The surface that this nanobody covers on its target, an ASCH domain-containing protein from Gemmobacter sp., is formed by several short strands and their adjoining loops, including a stretch near the C-terminus. It mixes nonpolar side chains with charged ones. The structures described here are models, and every effect on binding is computed from them rather than measured.

The target sequence is: MMVAYSFKQRFAAQIADGSKAQTVRAPRRRHARPGEMIQLYAGMRSSNCVRIAPDALCTSVEPITIVFNSEGMIVGIWIDGAMVEDMDRFALADGFESLAAMSEFWATSHGLSREFRGVLVRWVPVIRVQQ

The starting nanobody is: DVQLVESGGGLVQPGGSLRLSCAASGRTFIIVMSGWFRQAPGKAREFVVAIAGSRVYHDAVSLEGRFTISRDNAKNTVYLQINSLRPEDTAVYYCASVFTSDDSDDDEYKSSTYWGQGTLVTVSS

Co-folded model of the target and the binder:
Amino acid sequence: MMVAYSFKQRFAAQIADGSKAQTVRAPRRRHARPGEMIQLYAGMRSSNCVRIAPDALCTSVEPITIVFNSEGMIVGIWIDGAMVEDMDRFALADGFESLAAMSEFWATSHGLSREFRGVLVRWVPVIRVQQ
Amino acid sequence: DVQLVESGGGLVQPGGSLRLSCAASGRTFIIVMSGWFRQAPGKAREFVVAIAGSRVYHDAVSLEGRFTISRDNAKNTVYLQINSLRPEDTAVYYCASVFTSDDSDDDEYKSSTYWGQGTLVTVSS
Repeated sequence: MMVAYSFKQRFAAQIADGSKAQTVRAPRRRHARPGEMIQLYAGMRSSNCVRIAPDALCTSVEPITIVFNSEGMIVGIWIDGAMVEDMDRFALADGFESLAAMSEFWATSHGLSREFRGVLVRWVPVIRVQQ
Repeated sequence: DVQLVESGGGLVQPGGSLRLSCAASGRTFIIVMSGWFRQAPGKAREFVVAIAGSRVYHDAVSLEGRFTISRDNAKNTVYLQINSLRPEDTAVYYCASVFTSDDSDDDEYKSSTYWGQGTLVTVSS
């Protein structure tokens, strides 16, 4: 069964060109599993719901913890218990210009909290070649 | 329709190398992504490496550096070079490829995923 993920429009171009191939999500009843195809949408619960990239092949779904300081800045990221050493590169891979931009997005979207626990879903994008 | 056939598996000693091949045959389609997964006895299938366009996607740190994917588009064949083999690499290796359909009425976002039957790699002294 194919799982769908919805994204804010700001990420649509990066997902379409393959420069963003991961997403951090809250725990749910069912996330994708490695080897399953996933659907990629923008605005999935709105009248403007659109597919933004071809179905992609999920490669991993790992637990992730993100820790914030009192100002809402990200100060730590753990994937499957291993600390991410280059958080700036993680932010770029997640579709942000910087760790600061990622921190601001999280604070704006989720309010200030000390910790987020969820899953990191990664995929290999399907990039069509013009014929 | 489309078939993927893996080859190159076998019994090797620790520290050895193998080159696995995944040849696509049948109706000609544009391959937009090819990748390798593996499944050890009693374990879940896990991602190894994939190539899509000019980008290569690797699984976690434990697989980096020993696994190299390459593609020969003229032969519709994808290769997996495995170096410095360890007993923990013992598994059935599966290739997966994503093809575009040439049907004119298909959803432009729809793609077809095909899997090979697998090739066994056994690493033992």

Residues are numbered sequentially along each chain, without an antibody numbering scheme. Each variant is built on and compared with the reference, the best design so far, which is initially the starting nanobody.

The T100E/D102Y variant's engagement with the target likely fades sharply. In the reference, T100 of CDR3 rests against target R128, while binder D102 makes no lasting contact. Glutamate might seem a natural partner for arginine, but the variant cannot be placed reliably on the target, and neither mutation can be singled out.

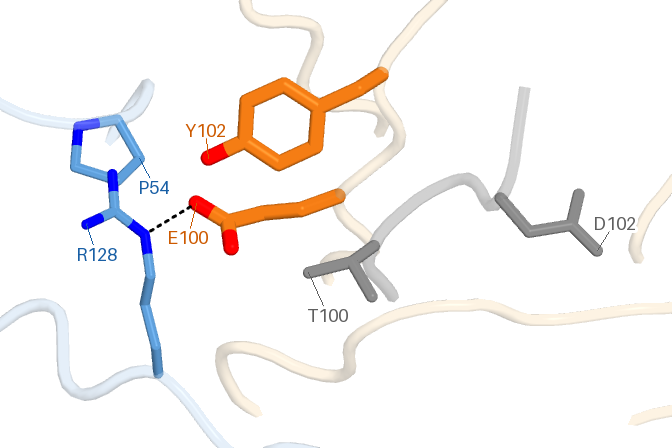
T100E/D102Y near target P54 and R128, with old side chains in gray, new ones in orange and target residues in blue. Throughout, dashed lines are the polar contacts of just the one model drawn; the description keeps to bonds found in a majority of the models.

Once V32R/A50S is made, the predicted interaction is severely undermined. V32 in CDR1 lies against target V126 and I127, and A50 in CDR2 against target V124. No dependable complex emerges, perhaps because the mutations bring a charge and a hydroxyl to nonpolar contacts.

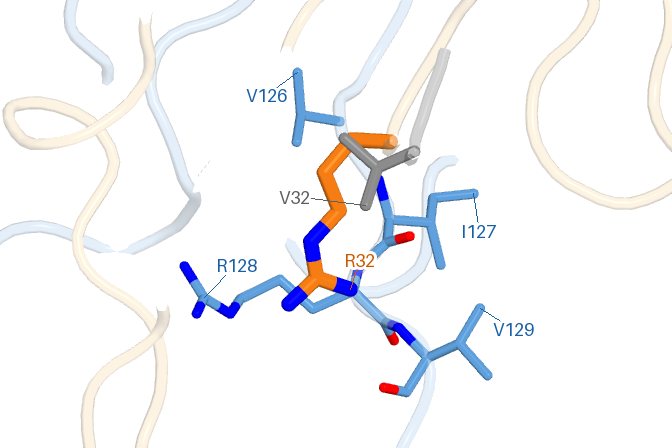
V32R, laid onto the earlier design's pose, with target V126, I127, R128 and V129.

The A52G/Y57R variant looks like a far worse binder than the reference in the model, and its position on the target becomes uncertain. In CDR2, A52 only grazes the target, whereas Y57 covers target A21, V124 and P125. Replacing that ring with a charged chain is a plausible cause, though glycine may also loosen the loop.

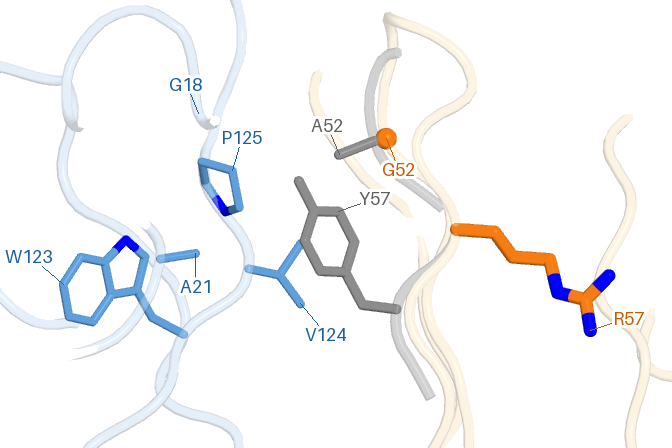
A52G/Y57R, laid onto the earlier design's pose, with target G18, A21, W123, V124 and P125.

M33V/S111P is likely highly beneficial for binding, and this variant becomes the reference. In CDR1, M33 touches target L57 and V124, and the shorter valine keeps only V124. In CDR3, proline turns the marginal contacts of S111 into packing against target D55 and V126. Elsewhere, binder F37 gains target P34 and binder Y109 gains a backbone hydrogen bond with target R51, while binder F47, A50 and R55 lose contacts. The binder appears to settle differently, through either mutation or both.

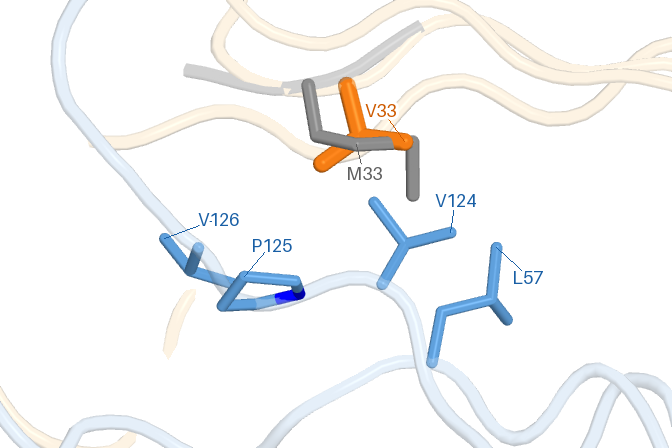
M33V with target L57, V124, P125 and V126.

Engagement likely falls steeply in the Y57M/P111W variant, which has no well-defined binding mode. Methionine removes the ring lying over target V124 and P125, and tryptophan may be too bulky for the place proline occupies beside target D55 and V126.

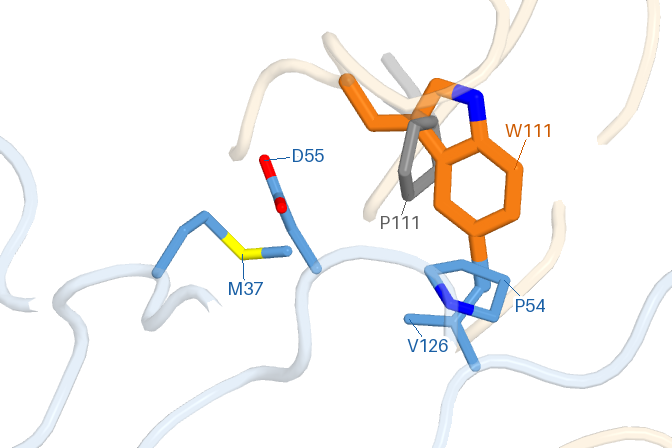
P111W with target M37, P54, D55 and V126.

With Y109R/T113F, both in CDR3, the modelled interaction is weakened. Arginine preserves the backbone hydrogen bonds of Y109 with target R51 and D55, but loses its contact with target A53 and brings a positive charge alongside R51. Phenylalanine reaches target M37 and L57, where threonine only brushes M37, yet this added contact does not rescue the pair.

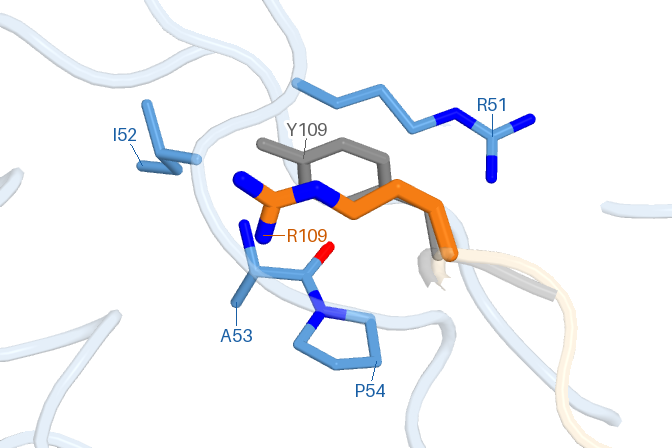
Y109R with target R51, I52, A53 and P54.

The S101Q/Y109R variant is also predicted to be a poorer binder than the reference. Binder position 101 makes no steady contact as either residue. This time binder R109 abandons the tyrosine's site along target R51 to D55 and lies against the like-charged target R128. The two variants together suggest that arginine suits this position poorly.

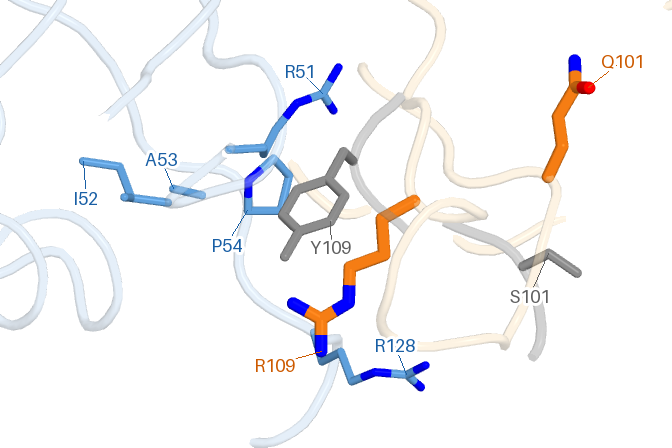
S101Q/Y109R with target R51, I52, A53, P54 and R128.

V32D/V98L is likely very detrimental to binding, leaving no credible placement on the target. Binder V32 contacts target V126, I127 and R128, while V98 in CDR3 lightly touches target M37 and V126. Burying aspartate against nonpolar residues is probably costly even with an arginine nearby, although crowding by leucine could contribute.

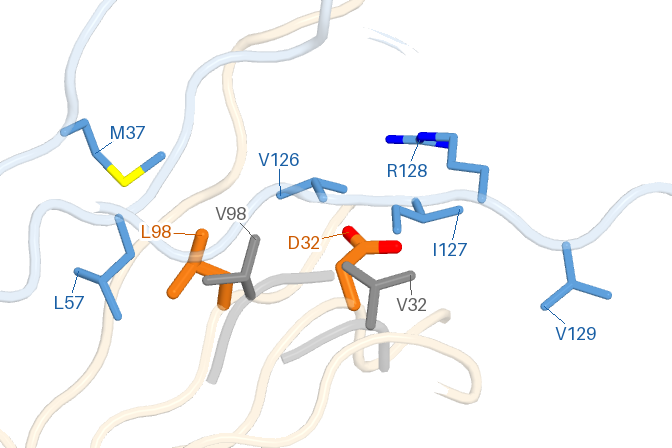
V32D/V98L with target M37, L57, V126, I127, R128 and V129.

The I30E/V33T variant's hold on the target likely weakens. In CDR1, glutamate replaces a marginal isoleucine contact with a salt bridge to target R128. Threonine retains the valine's contact with target V124 and adds a hydrogen bond to the backbone of target P125. These gains do not explain the outcome, though new polar bonds may fail to repay the cost of shedding water.

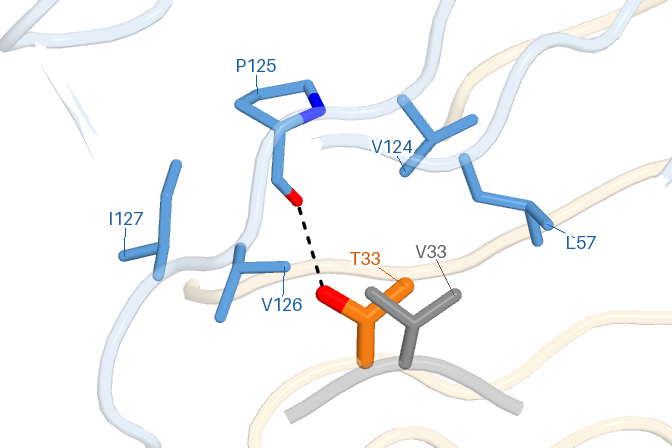
V33T with target L57, V124, P125, V126 and I127.

Once V32L/T113L is made, the predicted interaction is strengthened, and the variant is carried forward as the reference. Binder L32 contacts only target V126, giving up I127 and R128. Binder L113 spans target M37 and L57, a nonpolar patch that threonine scarcely reaches and leucine suits chemically. Binder E108 also regains a backbone hydrogen bond to target R128, while binder P111 loses target D55. Either leucine could account for the improvement.

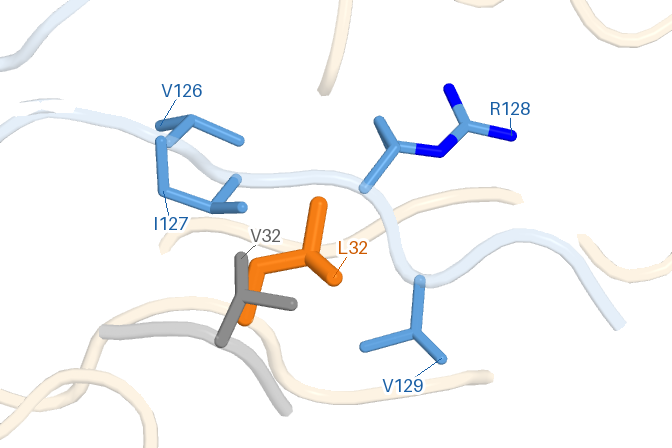
V32L with target V126, I127, R128 and V129.

In the model, the L32P/Y57H variant looks like a worse binder than this reference. Proline still meets target V126, but the smaller histidine ring keeps target V124 and loses P125. Binder E108 trades its backbone hydrogen bond with target R128 for a salt bridge. Reduced aromatic coverage or a distorted CDR1 could be responsible.

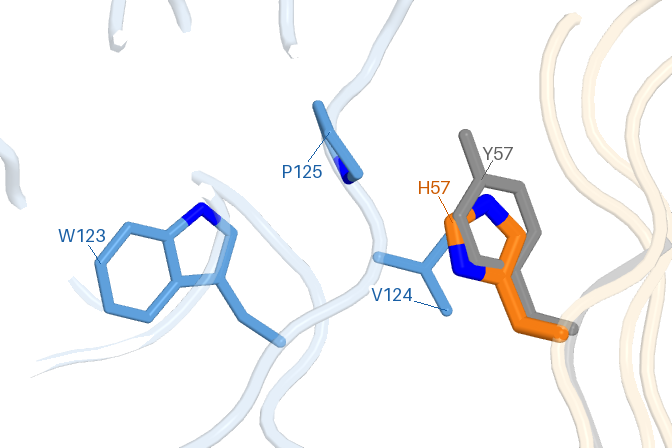
Y57H with target W123, V124 and P125.

Y57E/K110S is likely detrimental to binding. Serine removes a CDR3 charge near target R51, which should relieve repulsion. Glutamate, however, loses the tyrosine's contact with target P125 and sets a charge against target V124, and binder E108 loses its backbone bond to target R128. Given the earlier variants at binder position 57, the missing tyrosine is the more probable cause.

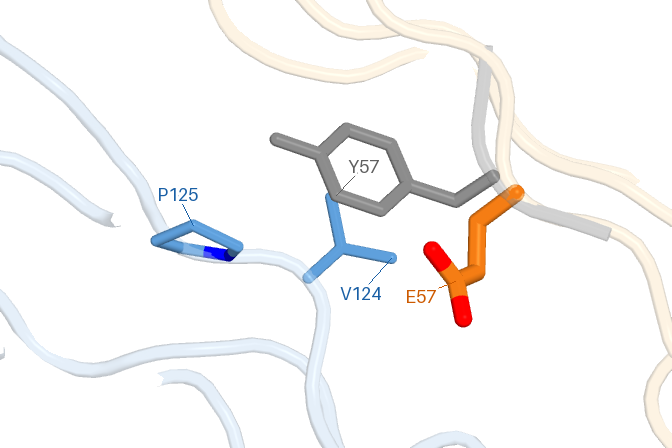
Y57E with target V124 and P125.

The L32Y/P111S variant's engagement likely remains steady, and the reference is kept. Tyrosine extends the leucine's contact from target V126 to I127 and R128. Serine exchanges the proline's packing against target P54 and V126 for a hydrogen bond to the backbone of target D55. Both positions may be tolerant, or a gain may offset a loss.

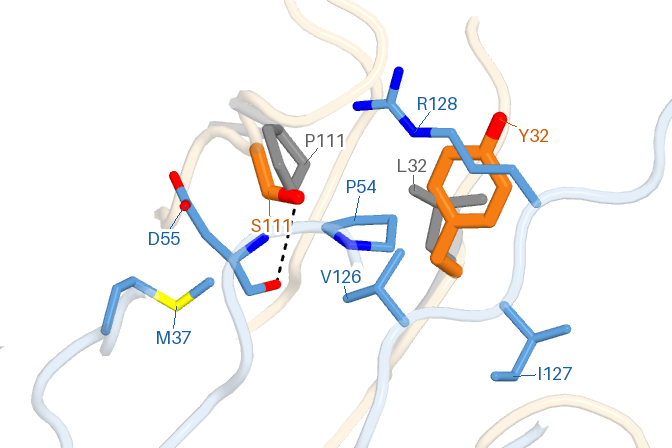
L32Y/P111S with target M37, P54, D55, V126, I127 and R128.

After D107Y/L113T, the computed interaction is undermined. Position 107 in CDR3 only skims target R128, before and after. Threonine keeps target M37 but no longer reaches L57, and binder E108 again loses its backbone bond to target R128. This supports a role for leucine at binder position 113, without isolating it.

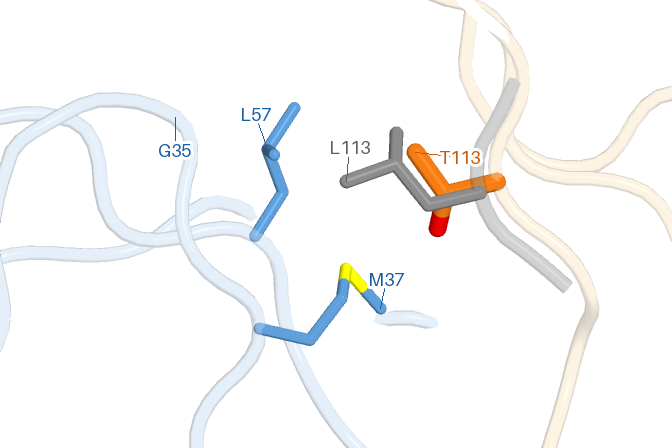
L113T with target G35, M37 and L57.

The D107W/P111K variant is predicted to bind neither better nor worse than the reference, which stays in place. Tryptophan finds no stable contact, while lysine preserves the proline's packing against target P54 and V126 and adds a backbone hydrogen bond with target D55. Binder D106 and E108 gain salt bridges to target R51 and R128, respectively, but binder E108 and Y109 each lose a backbone bond, so the changes may cancel.

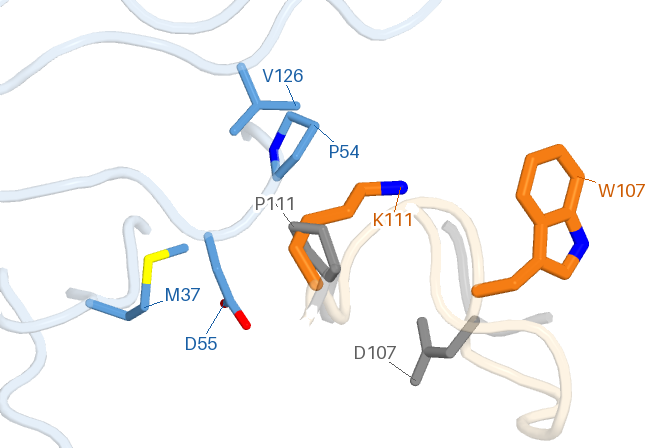
D107W/P111K with target M37, P54, D55 and V126.

The best design overall carries V32L/M33V/S111P/T113L. It has a confidently modelled interface and is predicted to bind far better than the starting nanobody.

Its sequence is: DVQLVESGGGLVQPGGSLRLSCAASGRTFIILVSGWFRQAPGKAREFVVAIAGSRVYHDAVSLEGRFTISRDNAKNTVYLQINSLRPEDTAVYYCASVFTSDDSDDDEYKPSLYWGQGTLVTVSS

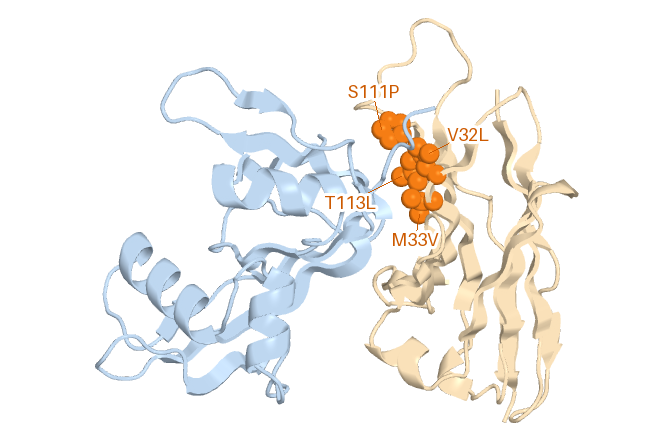
The final complex, with the target in pale blue, the binder in pale orange and side chains that differ from the start as orange spheres.

Against this target, the predictions favor nonpolar coverage of its V124, P125 and V126, supplied by binder V33, Y57 and L32, and of its M37 and L57, supplied by binder L113. They favor keeping binder Y109 along target R51 to D55, where backbone hydrogen bonds accompany its packing, and binder T100 and E108 against target R128. Framework residues F37, R45, F47 and W115 complete the interface at target P34, G35, L57 and T59. Proline serves at binder position 111, though serine and lysine appear in equally good variants.

Because the mutations come in pairs, individual preferences remain inferences. The predictions argue against charge at binder position 32, replacement of binder Y57, arginine at binder position 109 and tryptophan at 111. They also give little reason to sacrifice nonpolar fit for an extra salt bridge or hydrogen bond.